# Mutating an antibody Fv against a bacterial SUI1 domain-containing protein

The target, a bacterial SUI1 domain-containing protein: MRQESYKKQVPQGTQVYSTDPDPLPPPAAPDPGPPPKQQTARIWRDSKRRKGKTVTVIGGLQHDPATFEELLKTLKKSLGAGGTFKDGEIEIQGDHREAISAFFLKLGYKVKAVGG

The starting antibody Fv: VH: QVQLVQSGAEVKKPGASVKVSCKASGYTFGFLDIHWVRQAPGQGLEWMGTIGLILGDTNYAQKFQGRVSMTRDTSTSTVYMELSSLRYEDTAVYYCAREMLSKSDEDDLYGLGGLEYWGQGTLVTVSS VL: QSVLTQPASVSGSPGQSITISCTGTSSNIGNRNRVSWYQQHPGKAPKLMIYEVSRRASGVSSRFSGSKSGNTASLTISGLQAEDEADYYCFSFINLTTGVFGGGTKLTVL

Antibody residues are marked VH or VL and numbered sequentially along each chain. All structures and binding effects here came from evaluating computer models, not from experiments.

The site centered on a target helix carrying E98, A99, S101, A102, F103, L105 and K106. It was flanked by S78 and L79 on another helix and by a strand running through V111, K112 and A113. At the start, CDR-H1 and CDR-H2 met the helical surface, while CDR-H3 reached across to the strand. VH D33 and E99 formed salt bridges with target K106.

## Step 1: VH L32->W, L101->R and Y110->F

VH L32 rested on target A102, and VH L101 on E98 and S101. VH Y110 lay against target S101 and V111 through A113, with a backbone hydrogen bond to V111.

The trio was predicted to be very harmful and was dropped. No reliable binding pose emerged. Extra bulk, a new charge or the lost hydroxyl could each have been responsible.

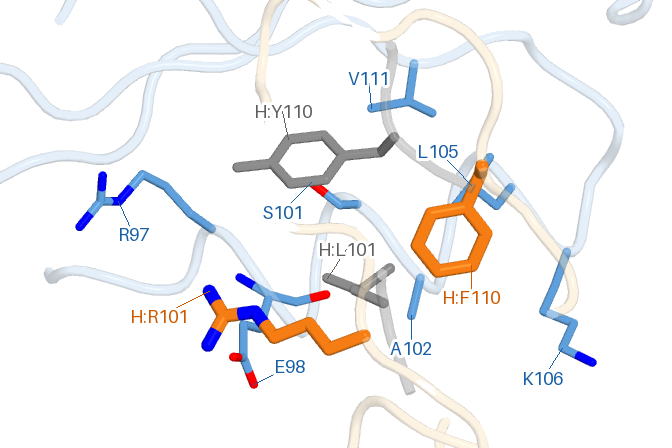
VH Y110->F and L101->R are overlaid on the earlier pose near target E98, S101, L105 and V111, with old side chains gray, new ones orange and target residues blue. Throughout, dashed lines are the polar contacts of just the one model drawn; some don't hold up in repeat predictions, and the text doesn't count them.

## Step 2: VH L55->N

VH L55, in CDR-H2, only grazed target T74 and S78.

Predicted affinity stayed about level, so the starting design was retained. The asparagine found no lasting partner. As the antibody moved, VH T28 reached target A99, while VH L101 left S101 and VH K103 left A113. The peripheral leucine had probably contributed little.

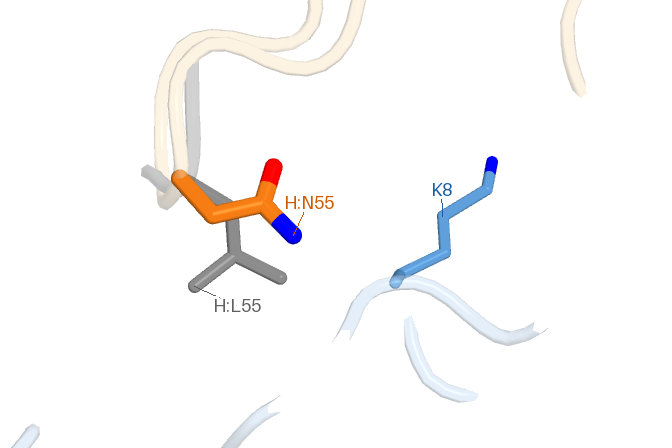
VH L55->N is shown near target K8, with the old binder overlaid on the new pose.

## Step 3: VH L112->E

VH L112, in CDR-H3, leaned against target L105 and K106.

With glutamate there, the modelled interaction became far weaker, and the mutation was rejected. The complex could not be modelled with confidence. Although an acid beside lysine looks attractive, this position probably needed a hydrocarbon to cover target L105 and the aliphatic stem of K106.

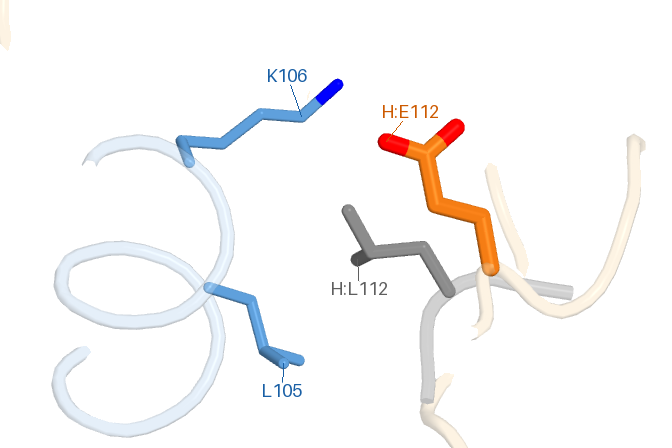
VH L112->E is overlaid on the earlier pose beside target L105 and K106.

## Step 4: VH F31->W, VL R34->Q and VL L96->Y

VH F31 contacted target L79 and A99. VL R34 held its positive charge near target K106, which VL L96 both touched and hydrogen-bonded through its backbone.

This variant was expected to be a much weaker binder and was discarded. It gave no dependable pose. Removing the arginine should have eased repulsion, but the larger aromatics may not have fitted; their effects could not be separated.

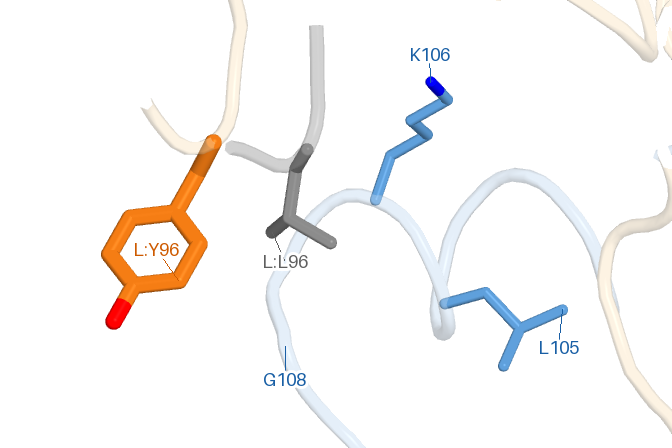
VL L96->Y is overlaid on the earlier pose near target L105, K106 and G108.

## Step 5: VH G111->S

VH G111 made only glancing contact with target L105.

Serine was predicted to be helpful, and this variant became the best design so far. The contact with target L105 remained faint. VH F31 gained target E98, while VH L101 lost S101 and VH K103 lost A113. These contacts did not clearly explain the gain. Serine is less flexible than glycine and may have steadied CDR-H3.

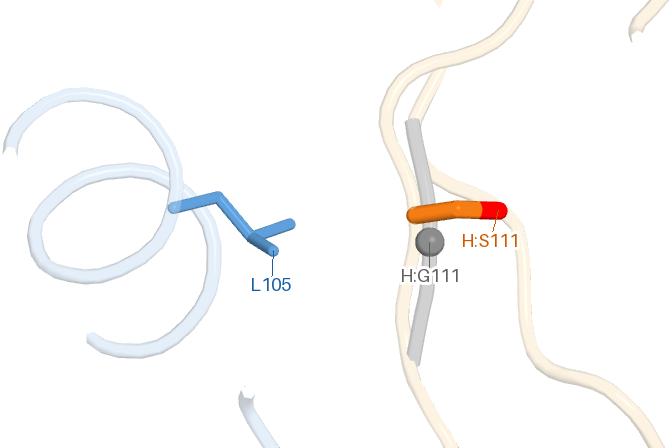
VH G111->S is shown beside target L105.

## Step 6: VL L96->W

VL L96 sat against target K106 and offered it a backbone hydrogen bond.

The modelled interface deteriorated, so leucine stayed. In the altered pose, tryptophan had left K106 and merely brushed target Y6. VL R34 also moved away from K106, but any relief of repulsion was insufficient. Together with step 4, this suggested that a large aromatic fitted poorly here.

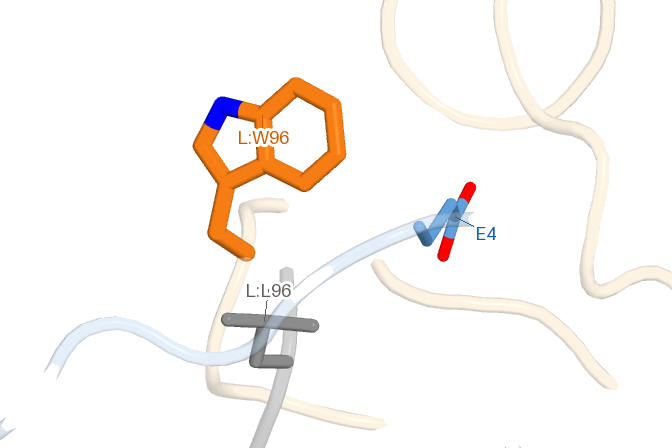
VL L96->W is shown near target E4, with the old binder overlaid on the new pose.

## Step 7: VH N59->P, D107->T and L112->I

VH N59 had no stable target contact, VH D107 skimmed target K112, and VH L112 covered L105 and K106.

Predicted affinity rose, and all three mutations entered the best design so far. Proline stayed clear of the target, threonine still skimmed K112, and isoleucine preserved the leucine's hydrophobic contacts.

The antibody also settled differently. VH F31 exchanged target E98 for S78, L79 and F103, while VL R34 moved away from target K106 and VL L96 lost its hydrogen bond there. Better burial of the phenylalanine and less repulsion plausibly helped, but no single mutation could be credited.

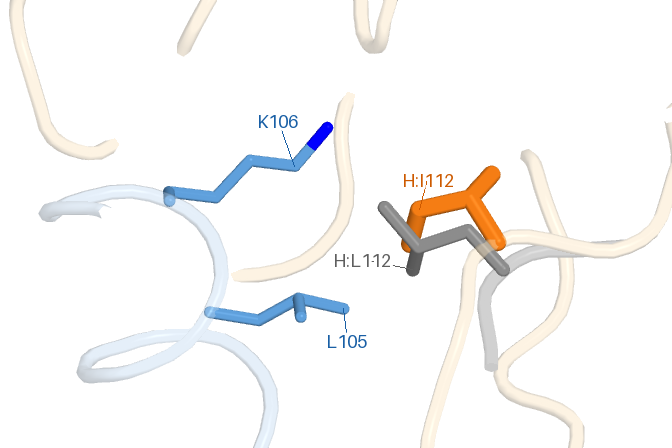
VH L112->I is shown beside target L105 and K106, with the old binder overlaid on the new pose.

## Step 8: VH D33->N, T107->E and L109->T

VH D33 formed a salt bridge with target K106. VH T107 lightly touched target K112, and VH L109 lay against it.

The combination was predicted to be harmful and was not kept. Asparagine made a hydrogen bond in place of the salt bridge, glutamate gained no firm hold on K112, and threonine only grazed V111 and K112. VH K103, D108 and I112 also lost packing contacts. A weaker grip on both target lysines was a likely cause.

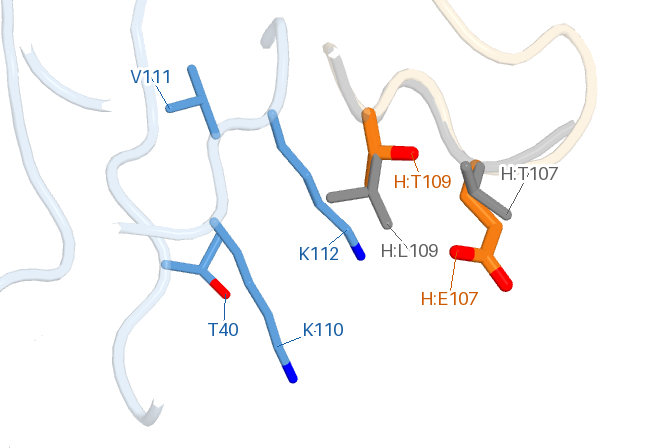
VH L109->T and T107->E are shown near target T40, K110, V111 and K112.

## Step 9: VL F93->Y

VL F93, in CDR-L3, had no consistent contact with the target.

The added hydroxyl was predicted to be harmless but offered no advantage, so it was not adopted. Tyrosine likewise stayed off the target, which probably explained the indifference.

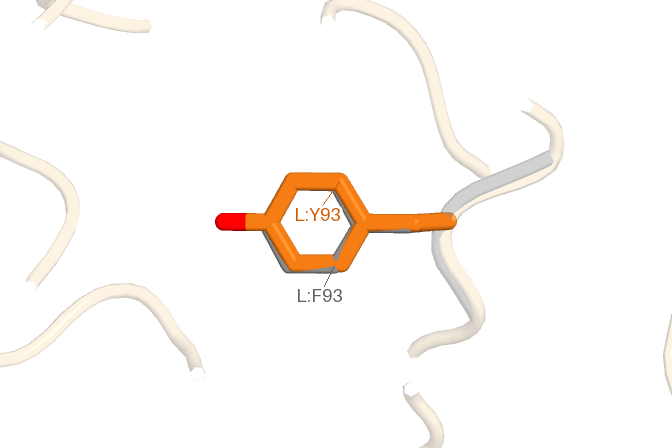
VL F93->Y is shown with the old binder overlaid on the new pose and no target residue close enough to draw.

## Step 10: VH D57->S, P59->W and L109->G

Neither VH D57 nor P59 engaged the target steadily, whereas VH L109 rested on target K112.

Predicted affinity fell sharply, and the variant was set aside. Serine and tryptophan found no partners, and glycine hardly reached target V111 and K112. The binding orientation changed, separating VH L32 from target E98. Losing the side chain against K112 may have mattered, though the CDR-H2 mutations could have acted indirectly.

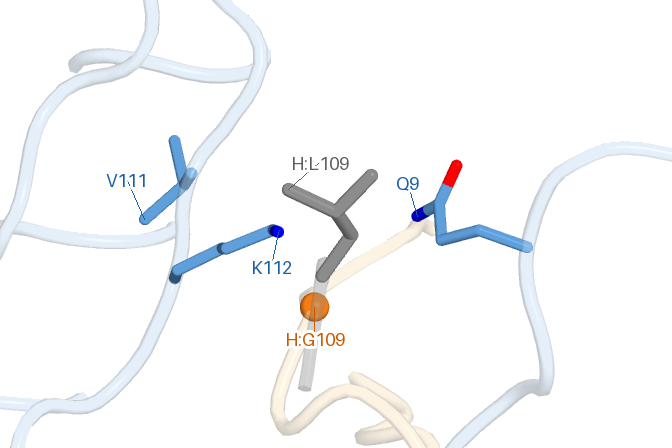
VH L109->G is shown near target Q9, V111 and K112, with the old binder overlaid on the new pose.

## Step 11: VH R98->K

In the best design so far, VH R98 formed a salt bridge with target E98.

The modelled interaction was essentially unchanged, and arginine was retained. Lysine only just reached E98, while a repositioning brought VH D33 more snugly against target K106. Either that compensated, or the salt bridge was worth little as long as a positive charge remained nearby.

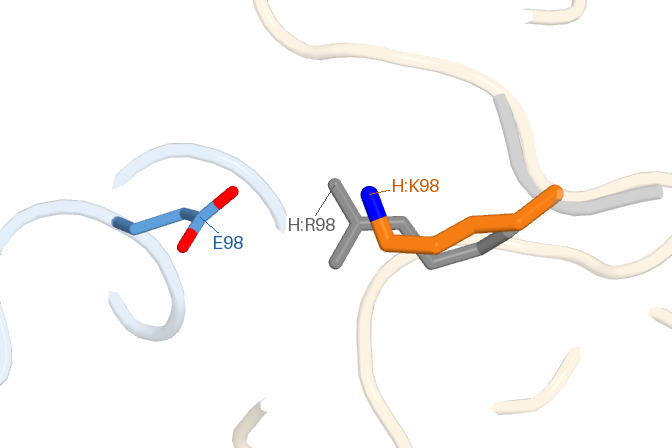
VH R98->K is shown beside target E98.

## Step 12: VH I54->G, VH L109->D and VL I94->R

VH I54 contacted target F103 and K106, and VH L109 contacted K112. VL I94 had no regular target partner.

This variant was expected to bind about as well as the best design so far and did not replace it. Glycine and arginine made no steady contacts, but aspartate both lay against target K112 and formed a salt bridge with it.

In the rearranged complex, VH L53 reached target K106, VL L96 reached L105, and VH T107 made a backbone hydrogen bond to K112. VH D108 and I112 lost packing against the lysines. Gains probably offset losses, and position 109 evidently did not have to be hydrophobic.

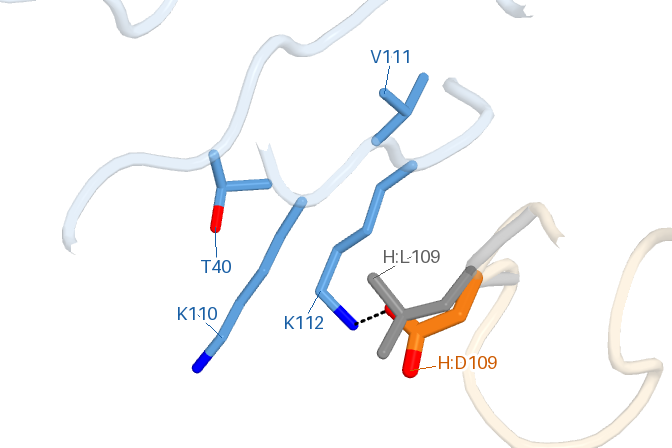
VH L109->D is shown near target T40, K110, V111 and K112.

## Step 13: VH E106->T, S111->P and I112->V

VH E106 had no persistent target contact, VH S111 brushed target L105, and VH I112 covered L105 and K106.

The modelled interface deteriorated badly, and none of these was kept. Threonine stayed unengaged and proline pressed on L105, but the shorter valine lost L105 and scarcely reached K106. The pose moved: VH L101 swapped target E98 for A102 and L105, and the backbone hydrogen bond to A113 passed from VH D108 to T107. Proline may have distorted the loop, or valine may have been too small.

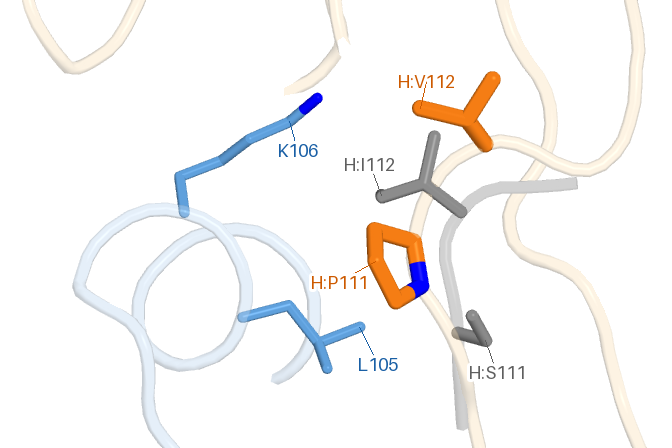
VH I112->V and S111->P are shown beside target L105 and K106.

## Step 14: VH Y27->V, R98->Y and L109->P

VH Y27 grazed target E98, VH R98 formed a salt bridge with it, and VH L109 leaned on K112.

Together they were predicted to be strongly harmful and were rejected. Valine and tyrosine had no steady partners, and proline only brushed target V111. In the new pose, VH L32 also lost E98, and VH K103 and D108 lost packing on the strand. Gains by VH F31 at target A102 and VH D33 at K106 apparently could not offset loosening at both E98 and K112.

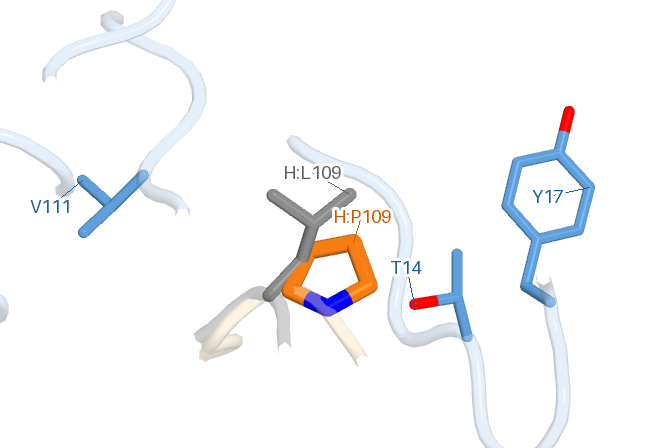
VH L109->P is shown near target T14, Y17 and V111, with the old binder overlaid on the new pose.

## The final design

The best design overall came from step 7: VH: QVQLVQSGAEVKKPGASVKVSCKASGYTFGFLDIHWVRQAPGQGLEWMGTIGLILGDTPYAQKFQGRVSMTRDTSTSTVYMELSSLRYEDTAVYYCAREMLSKSDETDLYSIGGLEYWGQGTLVTVSS VL: QSVLTQPASVSGSPGQSITISCTGTSSNIGNRNRVSWYQQHPGKAPKLMIYEVSRRASGVSSRFSGSKSGNTASLTISGLQAEDEADYYCFSFINLTTGVFGGGTKLTVL

It carried VH N59->P, D107->T, G111->S and L112->I, with VL unchanged. Its interface was modelled with confidence, and its predicted affinity was far higher than the starting design's.

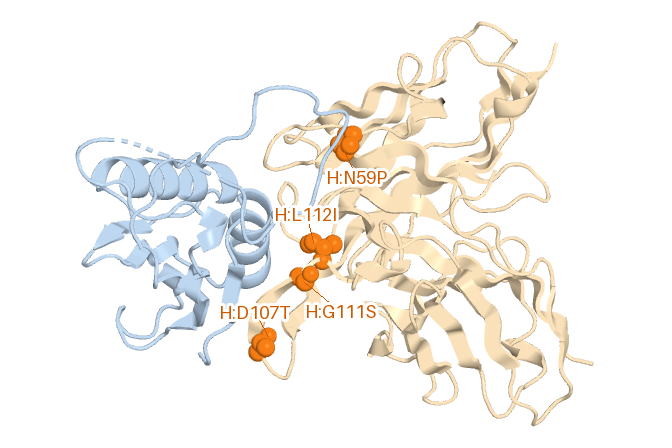
The final complex is shown with the target pale blue, the binder pale orange and the side chains that differ from the start as orange spheres.

## What this target wants from a binder

The predictions favored hydrophobic cover on the helices: phenylalanine at VH 31 against target S78, L79, A99 and F103, and isoleucine or leucine at VH 112 over L105 and K106. Around these, the final model placed acidic VH D33 and E99 at target K106 and basic VH R98 at target E98, where lysine was also tolerated.

Along the target strand, the favored design kept backbone hydrogen bonds from VH Y110 to V111 and from VH D108 to A113. VH 109 appeared to need a side chain that engaged target K112, whether leucine or aspartate. Serine was preferred to glycine at VH 111.

The clearest things to avoid were glutamate at VH 112 and tryptophan at VL 96, each predicted to be harmful alone. Threonine, glycine or proline at VH 109, proline at VH 111 and valine at VH 112 were also suspect, though they appeared only in combinations.